# Nanobody designs against the dioxygenase LigB

The target was the aromatic ring-opening dioxygenase LigB from Mycobacteriales, possibly a single domain of it, and the binder was a 115-residue nanobody (VHH). All structures and outcomes were computed rather than measured, so experiments might show different effects. Residues are numbered sequentially along each chain, not by an antibody scheme.

Target sequence: MLTAAAFVPSPPLLVPELTGLAVSETDDLRGAVLEVGRSLSGAAEWVVVGAETAEQTVPSTARGTFLGFGVDVTVQLGPEAAGEPDPALALTALVAGWIRDRTAPGTHVTTHVVAADADAAHCADLGRDLRAELDRDDLPRALLVVADGATTLTAKAPGAYDPRSEEVEAALAAALGAGDTEVLTALDPDLCSDIKLTGRAAWHVLAATLGARPRSASVTYSAAPYGVGYHVGIWTP

Starting nanobody: QVQLQESGGGLVQAGGSLRLSCAASGSISDFIVMTWYRQAPGKQREWVATMRRDGKTFYASSVEGRFTLSRDNAKNTVYLQMNSLKPEDTAVYYCNLLLISQQYWGQGTQVTVSS

Structure prediction before any mutation:
């Protein structure tokens, strides 16, 4: 049964070993992300969704490492995880595992990566399928979305500046704070592609998985310190 | 936006060598990490090698001693020198660049090692 839905951004800079001299600049973001993990620690399972280049599923038996990002910080996706840590594990799964290990080490994490260019109909189908899986029995389960906002919010942003991103990002941030699943569903795939809102497919899946507005919504971090929209919050279905 | 273009792939006999290039459309002086991955048909993507901004390098055990990373900051390019190639090295090779908060992927270059 779905008991909570949460969202966190995807940057590997959440891992303090990567930030080096800039660790203090990311403290507030990292703190908010870890608080999400603590809030979800009552769930027996986390079903995780992110958007990346290729669709895949990563089971709770997997282990990963941030060695592909230059630091050998290992993660486990479940208490029975085994084998060599995979440096090529999907970033969505690495971030979820990093949070799990620090906040809920007894929890099983199953990760669903949706293709970043998946159309709205595909995202809707995935969300309905994930909801049926989350609700398959009485065990408490959390949905965790690992997704960013637009990557074009300032001149120095990774995607450079696109002025259209400001209005879309403001609408995204407001929708996350209000639990407005209709605004998330209405995110336009073509415009989001143009402004490099790389998490769009995952936001569509979040809305489709909830199906209706949550009973409450709380956002504890919403900013764009590197010209990329980062949002951290919890929805109660 | 940073764009990455891999080149240098091709067909080579076992025991041969290739040098892959990953050219960035902008300065690479701000990247944190540059990584090579590979993917053979029907297989999961595999990590190959990583270079940090400080020049420290890491290699998968399957390629260590045979593959070497280097870079040319003036040309905004990272290289993967592949020696003693084996048929098992046959794959599409992808370059990945991490800047502060974002990853960038190249389109990939095919390496085929005939037995």
């Amino acid at each position: 049964m779905l008991t909570a839905a949460a969202f966190v951004p995807s940057p590997p800079l959440l891992v303090p070993e990567l930030t080096g001299l800039a660790v203090s600049e990311t403290d507030d973001l990292r703190g908010a992300v870890l608080e999400v993990g603590r809030s979800l620690s009552g769930a027996a399972e986390w079903v995780v969704v992110g958007a990346e280049t290729a669709e895949q599923t990563v089971p709770s038996t997997a282990r990963g490492t941030f060695l592909g990002f230059g630091v050998d910080v290992t993660v486990q996706l479940g208490p029975e995880a085994a084998g060599e840590p995979d440096p090529a594990l999907a970033l969505t799964a690495l971030v979820a595992g990093w949070i799990r290990d620090r906040t809920a080490p007894g929890t099983h994490v199953t990760t669903h990566v949706v293709a970043a260019d998946a159309d709205a109909a595909h995202c809707a189908d995935l969300g309905r399928d994930l909801r049926a899986e989350l609700d398959r029995d009485d065990l408490p389960r959390a949905l965790l979305v690992v997704a960013d906002g637009a990557t074009t919010l300032t001149a120095k942003a990774p995607g450079a500046y696109d002025p259209r991103s400001e209005e879309v990002e403001a609408a995204l941030a407001a929708a996350l704070g209000a639990g407005d699943t209709e605004v998330l569903t209405a995110l336009d795939p073509d415009l989001c592609s143009d402004i490099k809102l790389t998490g769009r497919a995952a936001w569509h899946v979040l809305a489709a998985t909830l199906g209706a507005r949550p009973r409450s919504a709380s956002v504890t971090y919403s900013a764009a310190p590197y010209g990329v929209g980062y949002h951290v919050g919890i929805w109660t279905p | 936006q940073v764009q990455l273009q891999e080149s240098g792939g091709g067909l080579v006999q076992a025991g041969g060598s290739l040098r892959l290039s990953c050219a960035a459309s902008g300065s690479i002086s701000d990247f944190i990490v540059m990584t090579w991955y590979r993917q053979a048909p029907g297989k999961q993507r595999e990590w190959v090698a990583t270079m940090r901004r400080d020049g420290k390098t890491f290699y998968a055990s399957s390629v260590e001693g045979r593959f070497t990373l280097s870079r040319d900051n003036a040309k905004n390019t990272v290289y993967l020198q592949m020696n003693s190639l084996k048929p098992e090295d046959t794959a599409v090779y992808y370059c990945n660049l991490l800047l502060i908060s974002q990853q960038y992927w190249g389109q990939g270059t095919q390496v085929t090692v005939s037995s």

On one side of the site, target Leu67 to Gly70, Pro87 and Ala88 met CDR1, CDR2 and the nanobody framework. On the other, target Thr151, Pro158 and Tyr226 met CDR3, which also reached target Pro12 and Phe69. The starting nanobody was the first running best.

## CDR3 and the neighbouring CDR1 and CDR2 surface

According to the structural model, combining I100G, S101D and Q102I decreased binding. Binder Ile100 and Ser101 had rested against target Tyr226, and binder Gln102 against target Thr151 and Pro158. The variant could not be placed reliably, and no single edit could be blamed. The starting design was retained.

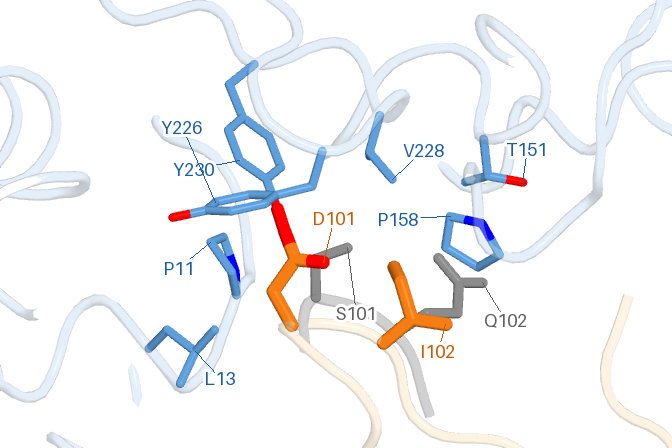
S101D and Q102I near target Thr151, Pro158 and Tyr226, with old side chains in gray, new ones in orange and target residues in blue. In every panel, a dashed line is a polar contact in that particular model; some don't hold up in repeat predictions, and the text doesn't count them.

Against the target, the T50S variant was predicted to perform worse than the running best. Binder Thr50 had only grazed target Leu67, Gly68 and Gly70, yet serine gave no dependable binding arrangement. The threonine methyl group may have filled space or oriented the hydroxyl, and Thr50 stayed.

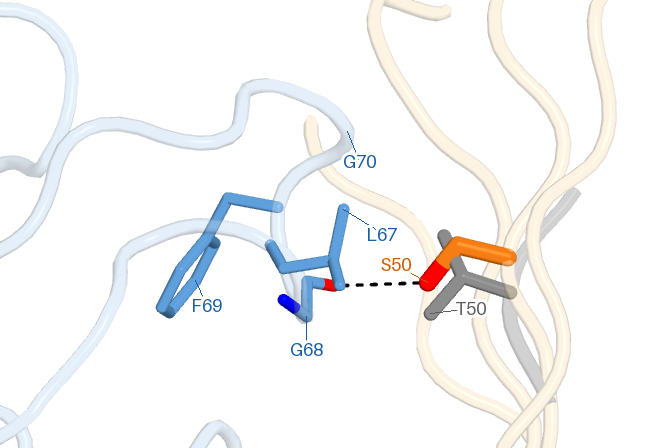
T50S beside target Leu67, Gly68, Phe69 and Gly70.

Predicted affinity for the S101R variant fell sharply. Binder Ser101 had lain against target Tyr226, whereas the arginine variant had no trustworthy placement. A long, positively charged side chain was perhaps hard to accommodate there, and the edit was dropped.

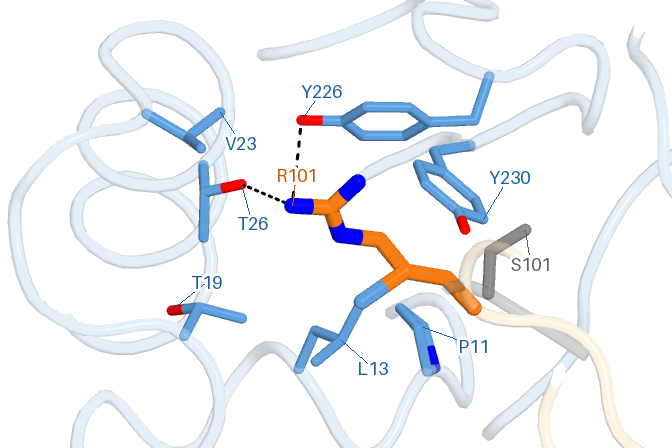
S101R among target Leu13, Thr19, Tyr226 and Tyr230.

The combination of F58Y, S101L and Q103S seemed to hurt modelled binding badly. The original residues had contacted target Leu67, Tyr226 and Phe69, respectively, so both sides of the site were affected. Without a reliable complex, the cause remained unresolved, and none of the edits was kept.

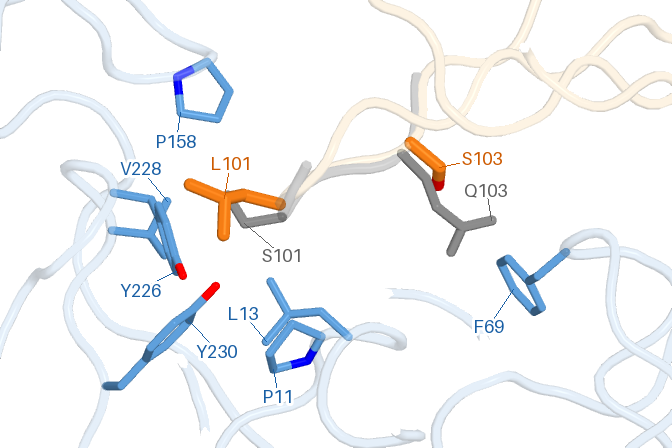
S101L and Q103S near target Phe69, Pro158 and Tyr226.

According to the structural model, S101D alone increased binding, and this design became the running best. Binder Asp101 exchanged serine's contact with target Tyr226 for packing against target Val228 and a hydrogen bond to target Tyr230. Binder Gln1 and Gln102 lost contact with target Gly159 and Thr151, respectively. A short carboxylate may have suited the nearby tyrosine hydroxyl. The result also implicated I100G, Q102I or both in the first design's decline.

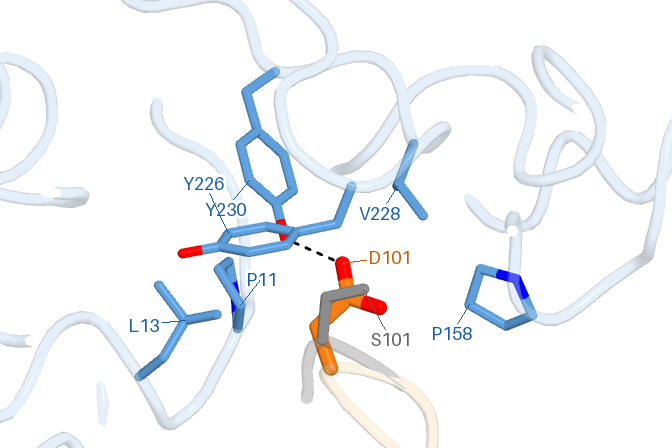
S101D with target Tyr226, Val228 and Tyr230.

The Q103P variant performed better than the running best in the predictions and was carried forward. Binder Gln103 had leaned on target Phe69, whereas proline only brushed target Pro12 and Leu91. Binder Leu99 and Asp101 gained contact with target Pro158, and binder Gln102 regained target Thr151, although binder Tyr104 lost its hydrogen bond to the Pro158 backbone. Because proline restricts backbone rotation, the benefit may have come from reshaping CDR3.

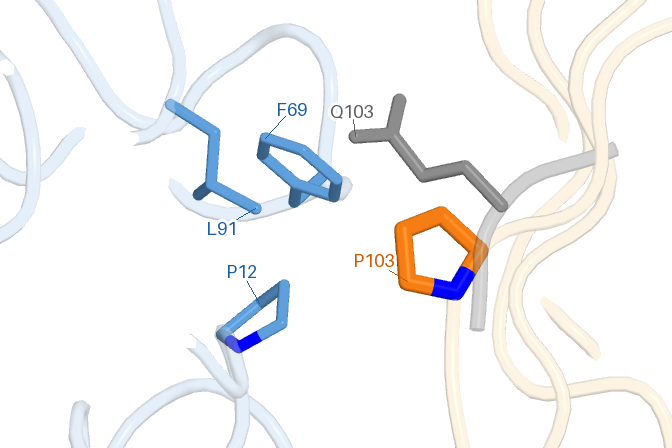
Q103P near target Pro12, Phe69 and Leu91.

Predicted affinity for the variant with V33A, I100M and Q102Y went up, and all three edits were kept. Binder Ala33 still met target Phe69, while binder Met100 retained target Tyr226 but not isoleucine's contacts with target Leu13 and Pro158. Binder Tyr102 reached target Pro158 as well as Thr151. Among other shifts, binder Leu98 gained contact with target Phe69, and binder Asp101 with target Leu13 and Tyr230. Aromatic rings often stack well on proline, making Tyr102 a plausible contributor, though its effect was not isolated.

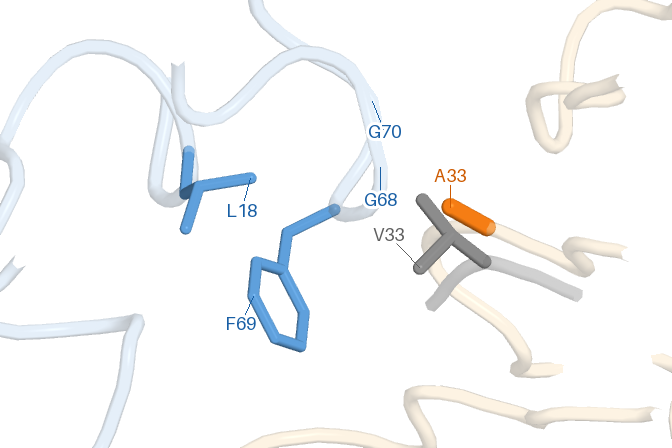
V33A beside target Leu18, Gly68, Phe69 and Gly70.

Together, T35E, F58G and D101I appeared to weaken predicted binding severely and were discarded. Binder Thr35 had hydrogen-bonded to the target Gly68 backbone, binder Phe58 had covered target Leu67, and binder Asp101 had hydrogen-bonded to target Tyr230. No reliable complex emerged. Any edit could have been responsible, since charged glutamate cannot replace a hydroxyl donor, glycine has no side chain to pack, and isoleucine's side chain cannot hydrogen-bond.

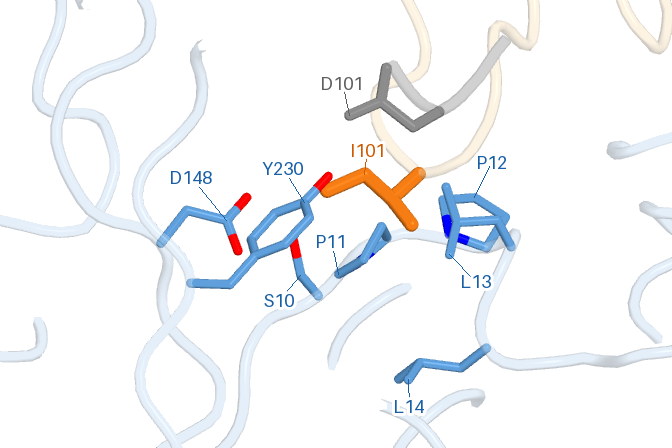
D101I, laid onto the earlier design's pose, near target Pro12, Leu13 and Tyr230.

In the structural model, I32V, R52Q and Y102I together greatly decreased binding, leaving the running best unchanged. Binder residue 32 remained marginal to target Leu18 and Phe69, and binder Gln52 kept contact with target Gly70 while adding a hydrogen bond to its backbone. Binder Ile102 held target Pro158 but lost Thr151, and binder Asp101 lost target Leu13 and Tyr230. The concentration of losses in CDR3 pointed to Y102I without proving it responsible.

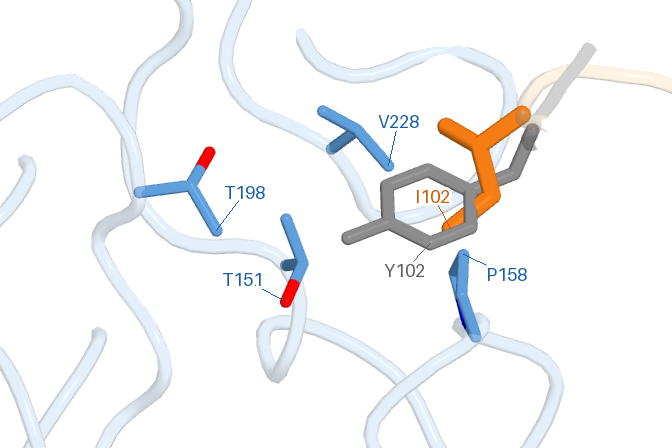
Y102I near target Thr151, Pro158, Thr198 and Val228.

## Contacts at target Pro158 and Leu67

The Y104I variant was predicted to perform far worse than the running best and was set aside. Binder Tyr104 had lain against target Pro158, whereas isoleucine made no lasting contact. The shorter, branched side chain probably could not replace the flat ring over the proline.

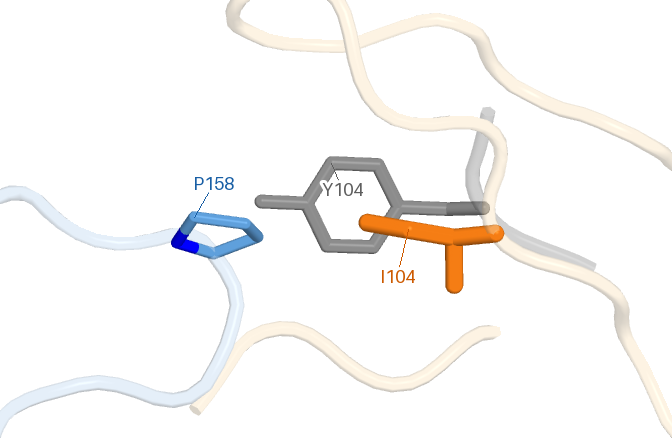
Y104I beside target Pro158.

Predicted affinity for the F58M variant stayed about the same, so the edit was not adopted. Methionine contacted target Leu67 as phenylalanine had, and binder Gln1 gained contact with target Pro158. A sizeable nonpolar side chain apparently sufficed here without an aromatic ring.

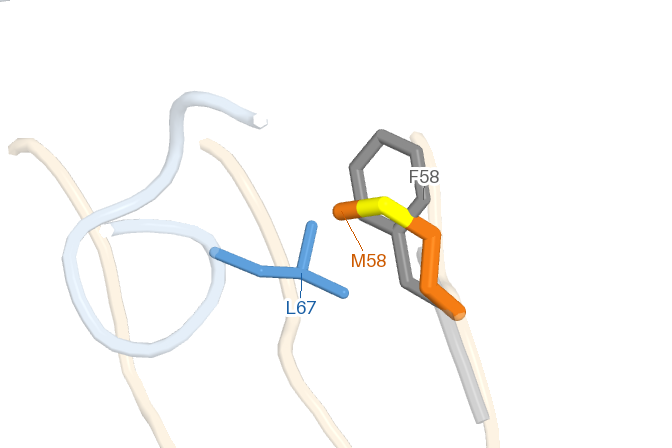
F58M beside target Leu67.

## The interface rim and the region around target Tyr226

The paired F31M and R53G edits seemed to help modelled binding and entered the running best. Neither binder position contacted the target consistently, before or after. Elsewhere, binder Tyr102 and Pro103 gained packing against target Val228 and Pro12, respectively, while binder Asp101 lost its hydrogen bond to target Tyr230. The contacts did not directly explain the gain, which may have reflected altered loop conformations.

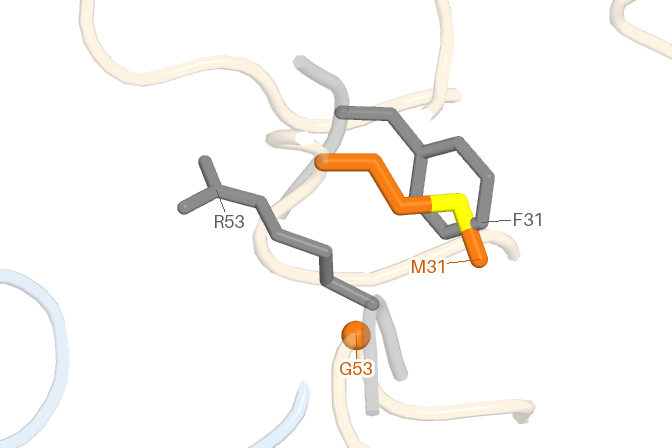
R53G and F31M, with no target residue close enough to be drawn.

According to the structural model, combining R52T, F58M and L99K increased binding, and all three were retained. Binder Thr52 and Met58 preserved the contacts with target Gly70 and Leu67, and binder residue 99 made no steady contact in either form. Binder Tyr37 gained a hydrogen bond to the target Gly68 backbone. Since F58M alone had been neutral earlier, the benefit more likely involved one or both of the other edits.

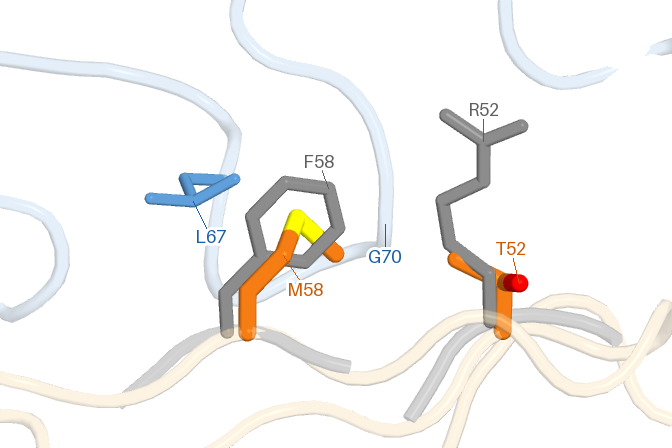
F58M and R52T with target Leu67 and Gly70.

Against the target, the D101F variant was predicted to perform worse than the running best and was rejected. Phenylalanine kept aspartate's contact with target Tyr226 and added target Leu13 and Thr19. However, binder Tyr37 lost its hydrogen bond to target Gly68, and binder Leu98 and Met100 lost target Leu18 and Thr19, respectively. The larger ring may have won its contacts by displacing other parts of the nanobody.

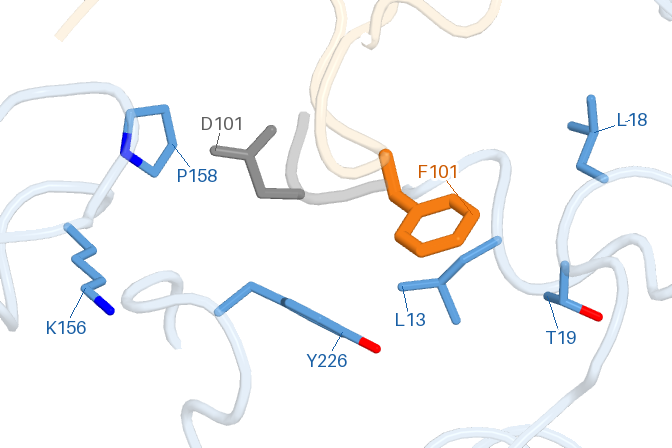
D101F among target Leu13, Leu18, Thr19 and Tyr226.

## The whole interface

The best design carried F31M, V33A, R52T, R53G, F58M, L99K, I100M, S101D, Q102Y and Q103P. It was predicted to bind far better than the starting nanobody, with a confidently modelled interface.

Final nanobody: QVQLQESGGGLVQAGGSLRLSCAASGSISDMIAMTWYRQAPGKQREWVATMTGDGKTMYASSVEGRFTLSRDNAKNTVYLQMNSLKPEDTAVYYCNLLKMDYPYWGQGTQVTVSS

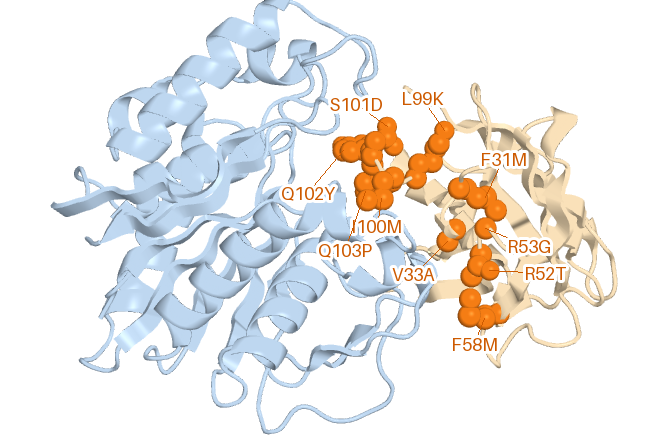
The final complex, with the target in pale blue, the binder in pale orange and side chains that differ from the start as orange spheres.

Around target Leu67 to Gly70, the predictions favored hydroxyl groups able to bond to the backbone, supplied by binder Thr35, Tyr37 and Thr50. Nonpolar packing accompanied them, with binder Trp47 and either methionine or phenylalanine at position 58 against target Leu67, and binder Ala33 and Leu98 against target Phe69.

In CDR3, the predictions favored tyrosines at positions 102 and 104 against target Pro158, with the clearest evidence for Tyr104, and proline at 103. Beside target Tyr226 they favored a short, acidic residue at binder position 101, although its hydrogen bond to target Tyr230 appeared dispensable. They argued against arginine or phenylalanine at 101, serine at 50 and isoleucine at 104. Leucine or isoleucine at 101, isoleucine at 102, glutamate at 35 and glycine at 58 were also suspect, but were tested only alongside other edits.